A phenylalanine stands out from a helix of the target, an acylphosphatase from unclassified candidate division Zixibacteria, beside a glycine-rich loop. A 64-residue minibinder is modelled against this patch. All structures and effects on binding described here come from computational prediction, with no laboratory measurement behind them.

Target sequence: MSIVGAVINVRGVVQGVGYRFWCLRRASALPIGGYVANLYDGSVEVAVEGDRGVVESFIKELKVGPSYASVTDVRVNWYDRLKGYKDFRIENKD

Starting binder: SNLEVEAEGNVFSAEEIRDRARALKEEMELSSIHLPNGEVVPLDEDAIRNWTDEQLIQIAELLA

Predicted starting complex, target first:
Amino acid sequence: MSIVGAVINVRGVVQGVGYRFWCLRRASALPIGGYVANLYDGSVEVAVEGDRGVVESFIKELKVGPSYASVTDVRVNWYDRLKGYKDFRIENKD
Amino acid sequence: SNLEVEAEGNVFSAEEIRDRARALKEEMELSSIHLPNGEVVPLDEDAIRNWTDEQLIQIAELLA
């Protein structure tokens, strides 16, 4: 068992469709921490930390998204210096 | 109503807010939503149709 971290960029029609709310609800049912945020370029950024298998499964869900979303690309950047997120939150990247 | 709500660069009509909320309710099997202002609103059809302007603004913030 290993704890991993990833920063994920989700692209497509992913803002204005409830993606962050959907993401929060999915993440809150899993033993993971991190955040989801809208970026100015129209993409969504997700950070996630947890068990590798759980994180990989969560990333598969991010590729689908809620029904009004159209996810066209998901870019995953793994990191090993964990931030220690205690929960999963919606964040603003102002 | 002719309400339009802007949230994080997204502009929604009241009917778009209701329609997208209905879709999320069905997909995620929700009975209620916790609004950003702390209020909890039910998601049955009568409730959705009777959301106030303030509730619509709060829902639009979640949809953004």

That phenylalanine, target F21, is surrounded by binder M28, L30, I33 and L62. The binder's last residues hydrogen-bond to the target's G16 to G18 loop, its first helix lies against target S67 and Y68, and its E8 pairs with target R20. Every substitution is made in the binder, on the best version so far, called the working design.

## Positions 20, 23, 24 and 64

Binder R20 hydrogen-bonds to target G16 and, like A23, rests on target Y68. L24 grazes target G18, F21 and P66, while A64 bonds to target G16 and N38. Is binding weaker or stronger with R to K at position 20, A to P at 23, L to K at 24 and A to K at 64?

Far weaker, by prediction, and no reliable pose emerges. Proline may disrupt the first helix, though its effect is not isolated.

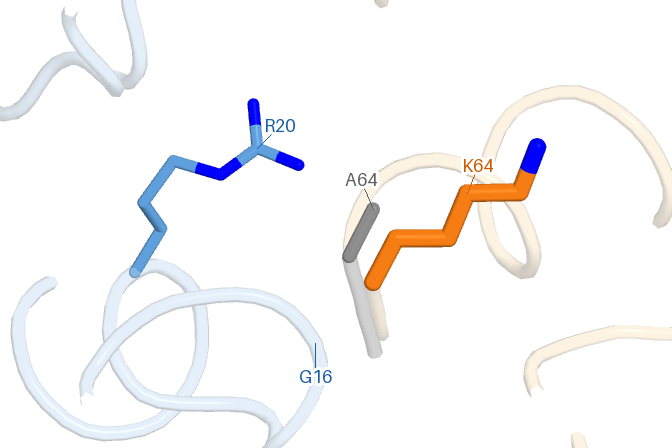
A to K at position 64 near target G16 and R20, with the old side chain gray, the new one orange and target residues blue. Only one of the repeated predictions is pictured each time, with dashes for its possible hydrogen bonds; only those that persist from model to model count as bonds in the text.

## Position 10

Binder N10, on the second strand, lies against target G16. Does N to F at position 10 make a better, worse or equivalent binder?

A better one, as modelled. F10 covers target Q15 as well as G16, probably because a flat ring offers the loop more packing surface. This substitution enters the working design.

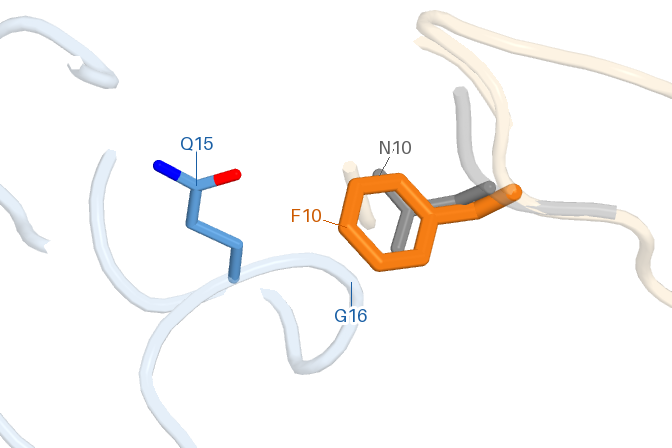
N to F at position 10, with target Q15 and G16.

## Position 19

Binder D19, in the first helix, only brushes target Y68. What does D to E at position 19 mean for binding?

Predicted binding is essentially unaltered. E19 touches Y68 just as lightly, suggesting that extra reach offers little here. The working design keeps D19.

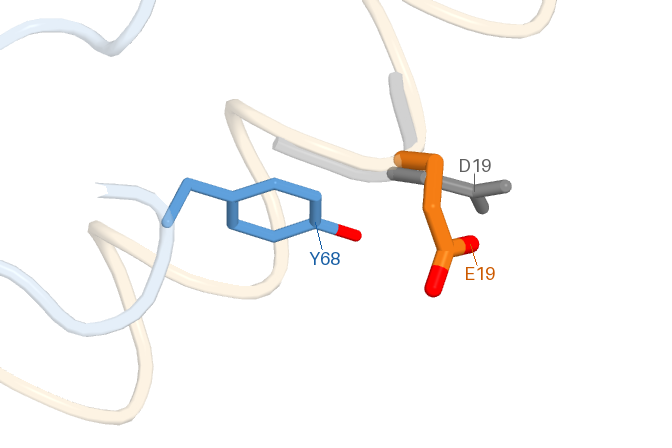
D to E at position 19, with target Y68.

## Position 24

In the working design, L24 of the first helix presses on target F21. If we introduce L to G at position 24, does binding go down?

Yes, predicted binding drops sharply, and the binder's placement becomes uncertain. Glycine removes a hydrophobic side chain and favors helices poorly, so the helix itself may loosen.

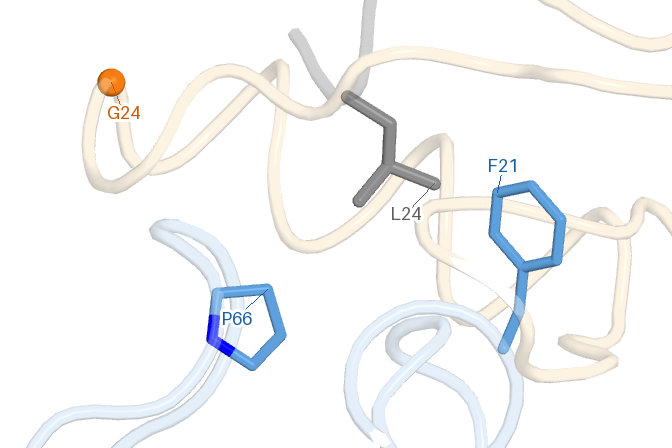
L to G at position 24, overlaid on the earlier pose, with target F21 and P66.

## Positions 10, 20, 24 and 63

Binder F10 covers target Q15 and G16, R20 spans target G16 and Y68, L24 meets target F21, and L63 makes backbone bonds to target V17 and G18. Weaker or stronger: F to W at position 10, R to L at 20, L to A at 24 and L to I at 63?

Much weaker in the prediction, without a dependable pose. Leucine cannot supply arginine's side-chain hydrogen bond, one of several possible causes.

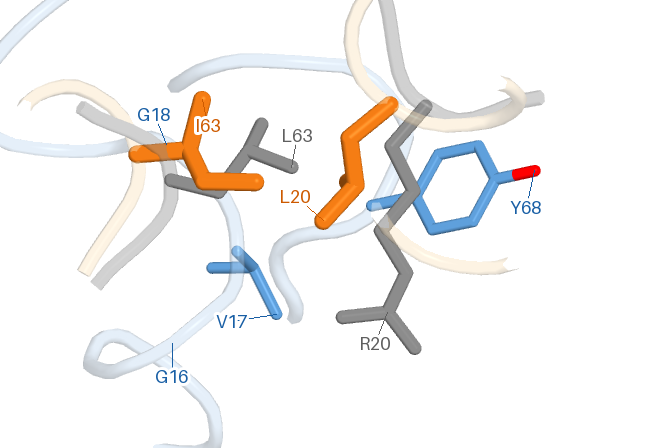
R to L at position 20 and L to I at 63, with target G16, V17, G18 and Y68.

## Positions 20, 62, 63 and 64

Binder R20, L63 and A64 bond to the target's glycine-rich loop, and L62 touches target F21. How does the binder fare with R to L at position 20, L to N at 62, L to V at 63 and A to S at 64?

It is computed to be far worse and cannot be placed with confidence. Polar asparagine may suit the aromatic ring poorly, adding to the loss of arginine.

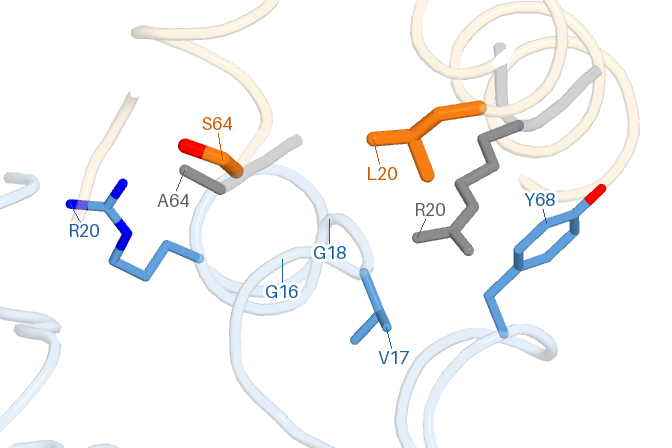
A to S at position 64 and R to L at 20, with target G16 to G18, R20 and Y68.

## Position 27

Binder E27, in the first helix, lies against target P66 and S67, hydrogen-bonding to the serine's backbone and side chain. What is the consequence of E to H at position 27?

Greatly reduced predicted binding. H27 still touches P66, but the S67 bonds vanish, and binder M28 loses its packing against target F21. A carboxylate can probably engage both serine groups in a way that histidine cannot.

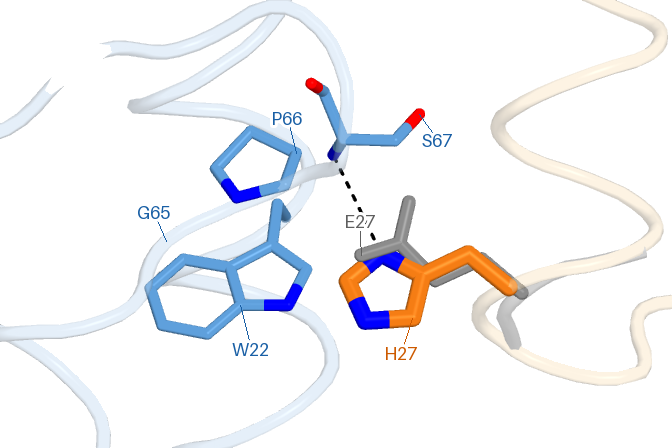
E to H at position 27, with target W22, G65, P66 and S67.

## Positions 10, 20, 62 and 63

Binder F10, R20 and L63 engage the target's glycine-rich loop, while L62 meets target F21. Does binding fall with F to S at position 10, R to M at 20, L to M at 62 and L to K at 63?

Yes, it is expected to fall steeply, and no trustworthy pose remains. Losing both the ring and the arginine plausibly weakens the hold on the loop.

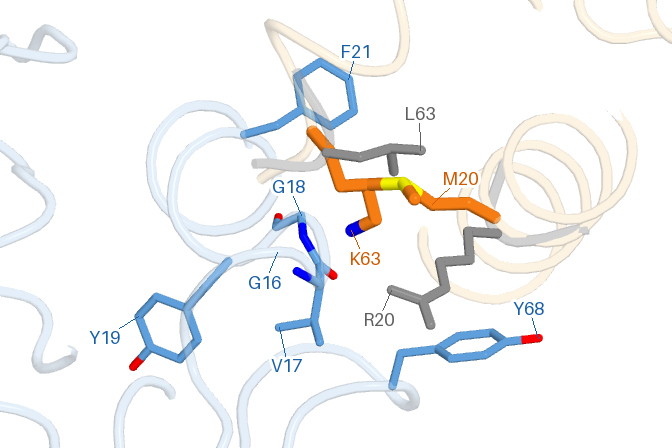
L to K at position 63 and R to M at 20, overlaid on the earlier pose, with target G16 to Y19, F21 and Y68.

## Positions 4, 21, 23 and 34

Binder A23 rests on target Y68, whereas E4, A21 and H34 have no lasting target contact. Is binding weaker or stronger with E to R at position 4, A to L at 21, A to V at 23 and H to P at 34?

Stronger, by prediction, and all four join the working design. V23 stays on Y68, P34 grazes target R25, and R4 and L21 still lack steady contacts. Valine may cover the tyrosine better, but no single substitution can take the credit. Binder L24 also stops packing against target F21, suggesting that glycine there cost more than that contact.

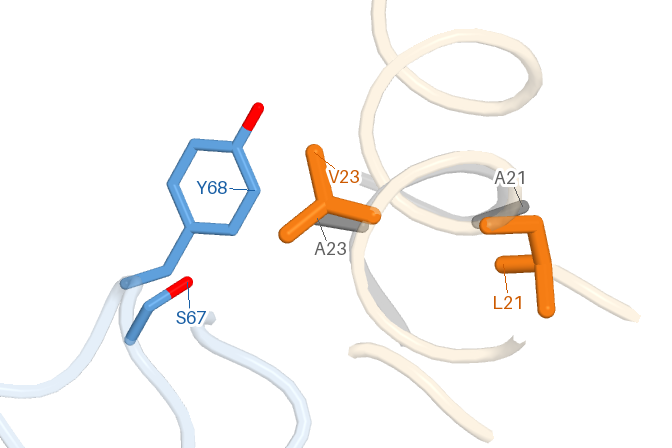
A to V at position 23 and A to L at 21, with target S67 and Y68.

## Positions 8, 10, 34 and 64

Binder E8 forms a salt bridge with target R20 and bonds to target N38. F10 and A64 meet the target's glycine-rich loop, and P34 brushes target R25. Is the binder better, worse or equivalent with E to D at position 8, F to Y at 10, P to K at 34 and A to P at 64?

Far worse, as modelled, with no settled pose. Proline lacks a backbone NH to donate, and aspartate may be too short for the salt bridge.

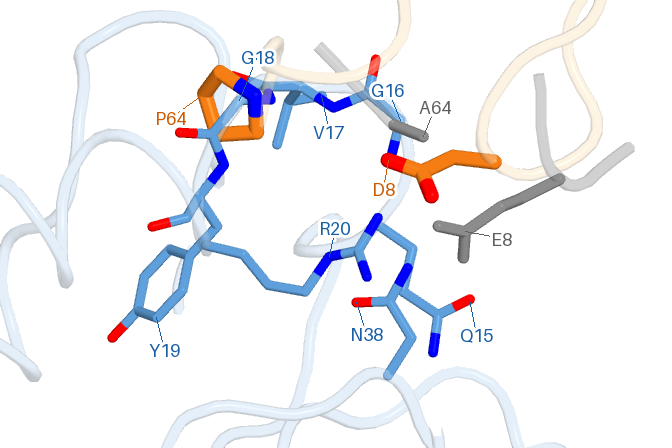
A to P at position 64 and E to D at 8, overlaid on the earlier pose, with target Q15 to R20 and N38.

## Positions 8, 23, 28 and 64

Binder E8 pairs with target R20, V23 meets target Y68, M28 nestles among target F21, W22 and R25, and A64 bonds to target G16 and N38. What follows from E to K at position 8, V to Q at 23, M to I at 28 and A to Q at 64?

Predicted binding is much reduced, and the pose is unreliable. Lysine facing the target's arginine could replace attraction with repulsion.

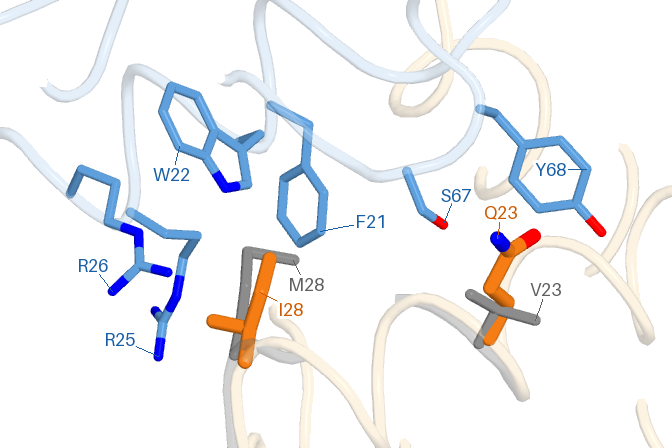
M to I at position 28 and V to Q at 23, overlaid on the earlier pose, with target F21, W22, R25 and Y68.

## Position 61

Binder E61, in the third helix, scarcely reaches target R20. If we introduce E to I at position 61, does binding go down?

No, predicted binding holds about steady. I61 is equally marginal, so charge here seems to matter little. The working design keeps E61.

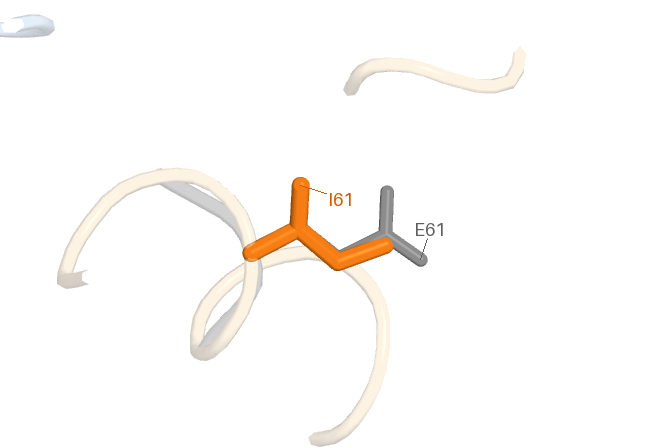
E to I at position 61, with no target residue near enough to draw.

## Positions 12, 28, 63 and 64

Binder F12 lies on target G16, M28 meets target F21, W22 and R25, and L63 and A64 bond to the target's glycine-rich loop. Weaker or stronger: F to L at position 12, M to Q at 28, L to G at 63 and A to V at 64?

Far weaker, as computed, with no convincing placement. Glutamine may be too polar for the aromatic patch, and glycine may loosen the binder's end.

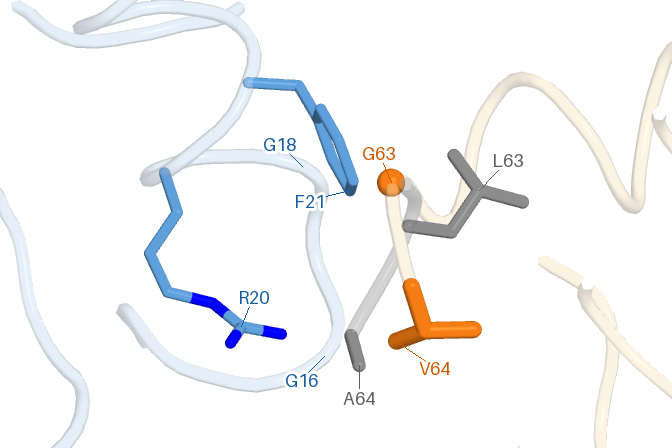
A to V at position 64 and L to G at 63, with target G16, G18, R20 and F21.

## Positions 8, 12, 20 and 34

Binder E8 pairs with target R20, binder F12 and R20 engage target G16, and P34 skims target R25. How does the binder compare after E to R at position 8, F to N at 12, R to N at 20 and P to A at 34?

It is predicted to be much worse. R8 finds a salt bridge with target D94 but sits near the like charge of target R20. N20 touches target Y68 without bonding to G16, and N12 and A34 have no steady contact. New packing by binder L24 on target W22 and L63 on target G18 apparently cannot compensate.

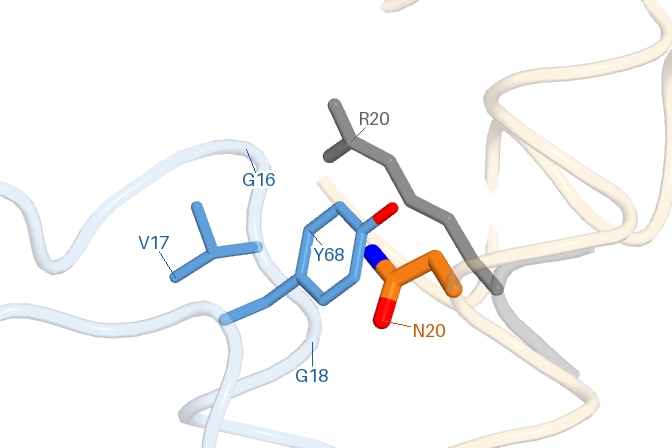
R to N at position 20, with target G16, V17, G18 and Y68.

## Positions 8, 33, 63 and 64

Binder E8 holds target R20 and N38, and I33 touches target F21. L63 bonds to target V17 and G18, and A64 to target G16 and N38. What happens with E to S at position 8, I to M at 33, L to V at 63 and A to L at 64?

Modelled binding is greatly reduced. S8 turns to target Q15, which binder F10 no longer covers. M33 and V63 touch F21, and the backbone bonds to G16 and G18 survive. The salt bridge and the bonds to V17 and N38 disappear, which probably contributes to the decline.

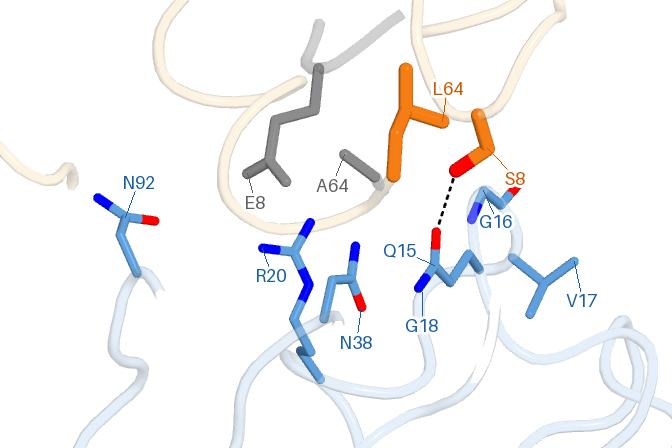
A to L at position 64 and E to S at 8, with target Q15 to G18, R20, N38 and N92.

## Positions 10, 20, 34 and 61

Binder F10 covers target Q15 and G16, and R20 spans target G16 and Y68. P34 and E61 graze target R25 and R20, respectively. Does binding drop with F to L at position 10, R to K at 20, P to Y at 34 and E to V at 61?

Yes, the predicted drop is large. L10 touches only Q15 and Y34 has no steady contact, yet K20 and V61 preserve the old contacts, and binder L24 regains target F21. These modest shifts do not explain so large a loss.

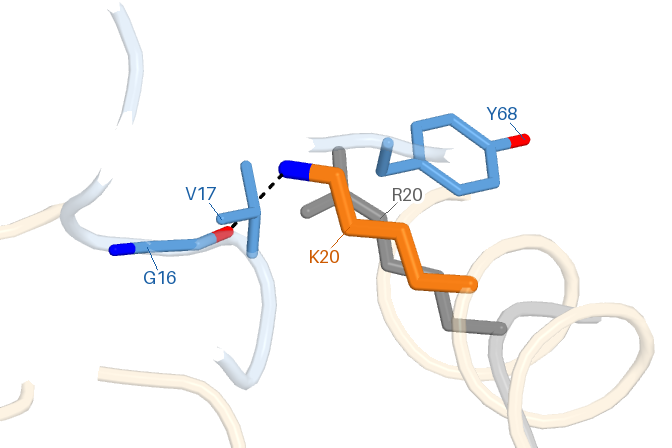
R to K at position 20, with target G16, V17 and Y68.

## Positions 12, 28, 63 and 64 revisited

Binder F12, L63 and A64 line the target's glycine-rich loop, while M28 sits against target F21, W22 and R25. Is binding weaker or stronger with F to H at position 12, M to F at 28, L to E at 63 and A to G at 64?

Much weaker, by prediction, leaving the pose in doubt. Among other possibilities, a rigid ring may not fit where flexible methionine does.

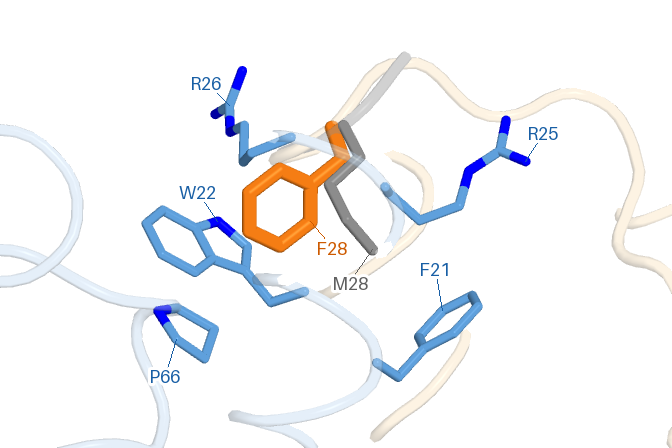
M to F at position 28, overlaid on the earlier pose, with target F21, W22, R25, R26 and P66.

## Positions 20, 61, 62 and 63

Binder R20 and L63 bond to the target's glycine-rich loop, E61 brushes target R20, and L62 rests on target F21. Do R to F at position 20, E to M at 61, L to K at 62 and L to I at 63 give a better, worse or equivalent binder?

A far worse one, as computed, lacking a reliable pose. Removing arginine's hydrogen bond and placing a charge beside F21 may both contribute.

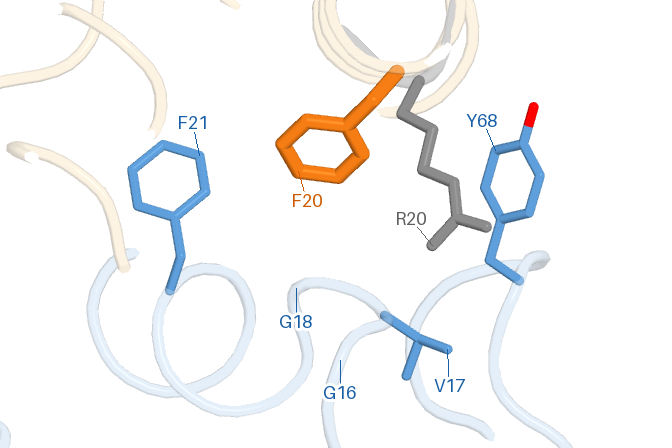
R to F at position 20, overlaid on the earlier pose, with target G16 to G18, F21 and Y68.

## Positions 20, 23, 28 and 33

Binder R20 and V23 lean on target Y68, and M28 and I33 on target F21. What do R to A at position 20, V to I at 23, M to K at 28 and I to Q at 33 do to binding?

They greatly reduce predicted binding, and no clear pose emerges. Lysine and glutamine probably make poor replacements in the nonpolar cluster around F21.

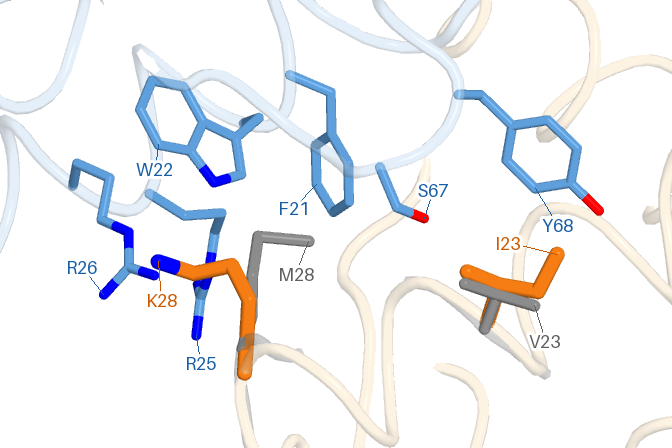
M to K at position 28 and V to I at 23, overlaid on the earlier pose, with target F21, W22, R25 and Y68.

## What the target wants

The best design overall carries N to F at position 10, together with E to R at 4, A to L at 21, A to V at 23 and H to P at 34. It is predicted to bind far better than the start, with a confidently modelled interface.

Final binder: SNLRVEAEGFVFSAEEIRDRLRVLKEEMELSSIPLPNGEVVPLDEDAIRNWTDEQLIQIAELLA

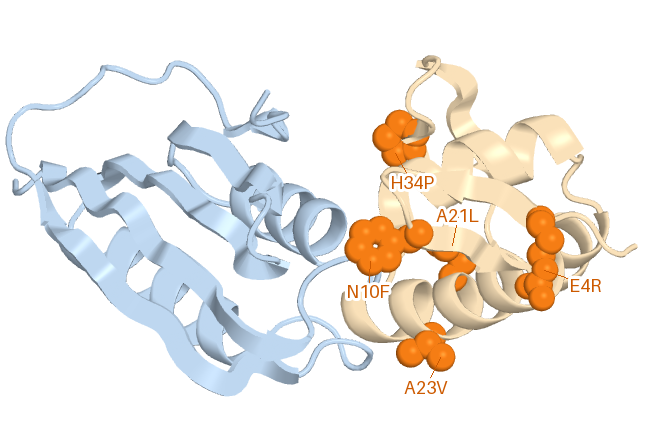
The final complex, with the target pale blue, the binder pale orange and side chains that differ from the start as orange spheres.

The clearest preferences come from single substitutions. The predictions favor phenylalanine over asparagine at binder position 10, against target Q15 and G16, glutamate over histidine at 27, facing target S67, and leucine over glycine at 24. Positions 19 and 61 each tolerate the lone change tried.

Grouped substitutions support more tentative advice. The predictions favor glutamate at 8 for target R20 and N38, phenylalanine at 12 against target G16, arginine at 20 between target G16 and Y68, and a small nonpolar side chain at 23. They also favor hydrophobic residues at 28, 33 and 62 around target F21, alongside the untested binder L30, and leucine and alanine at 63 and 64 presenting their backbone to the target's glycine-rich loop. They argue against positive charge at 8, polar side chains around target F21, and proline or glycine where the binder's first helix and tail meet the target.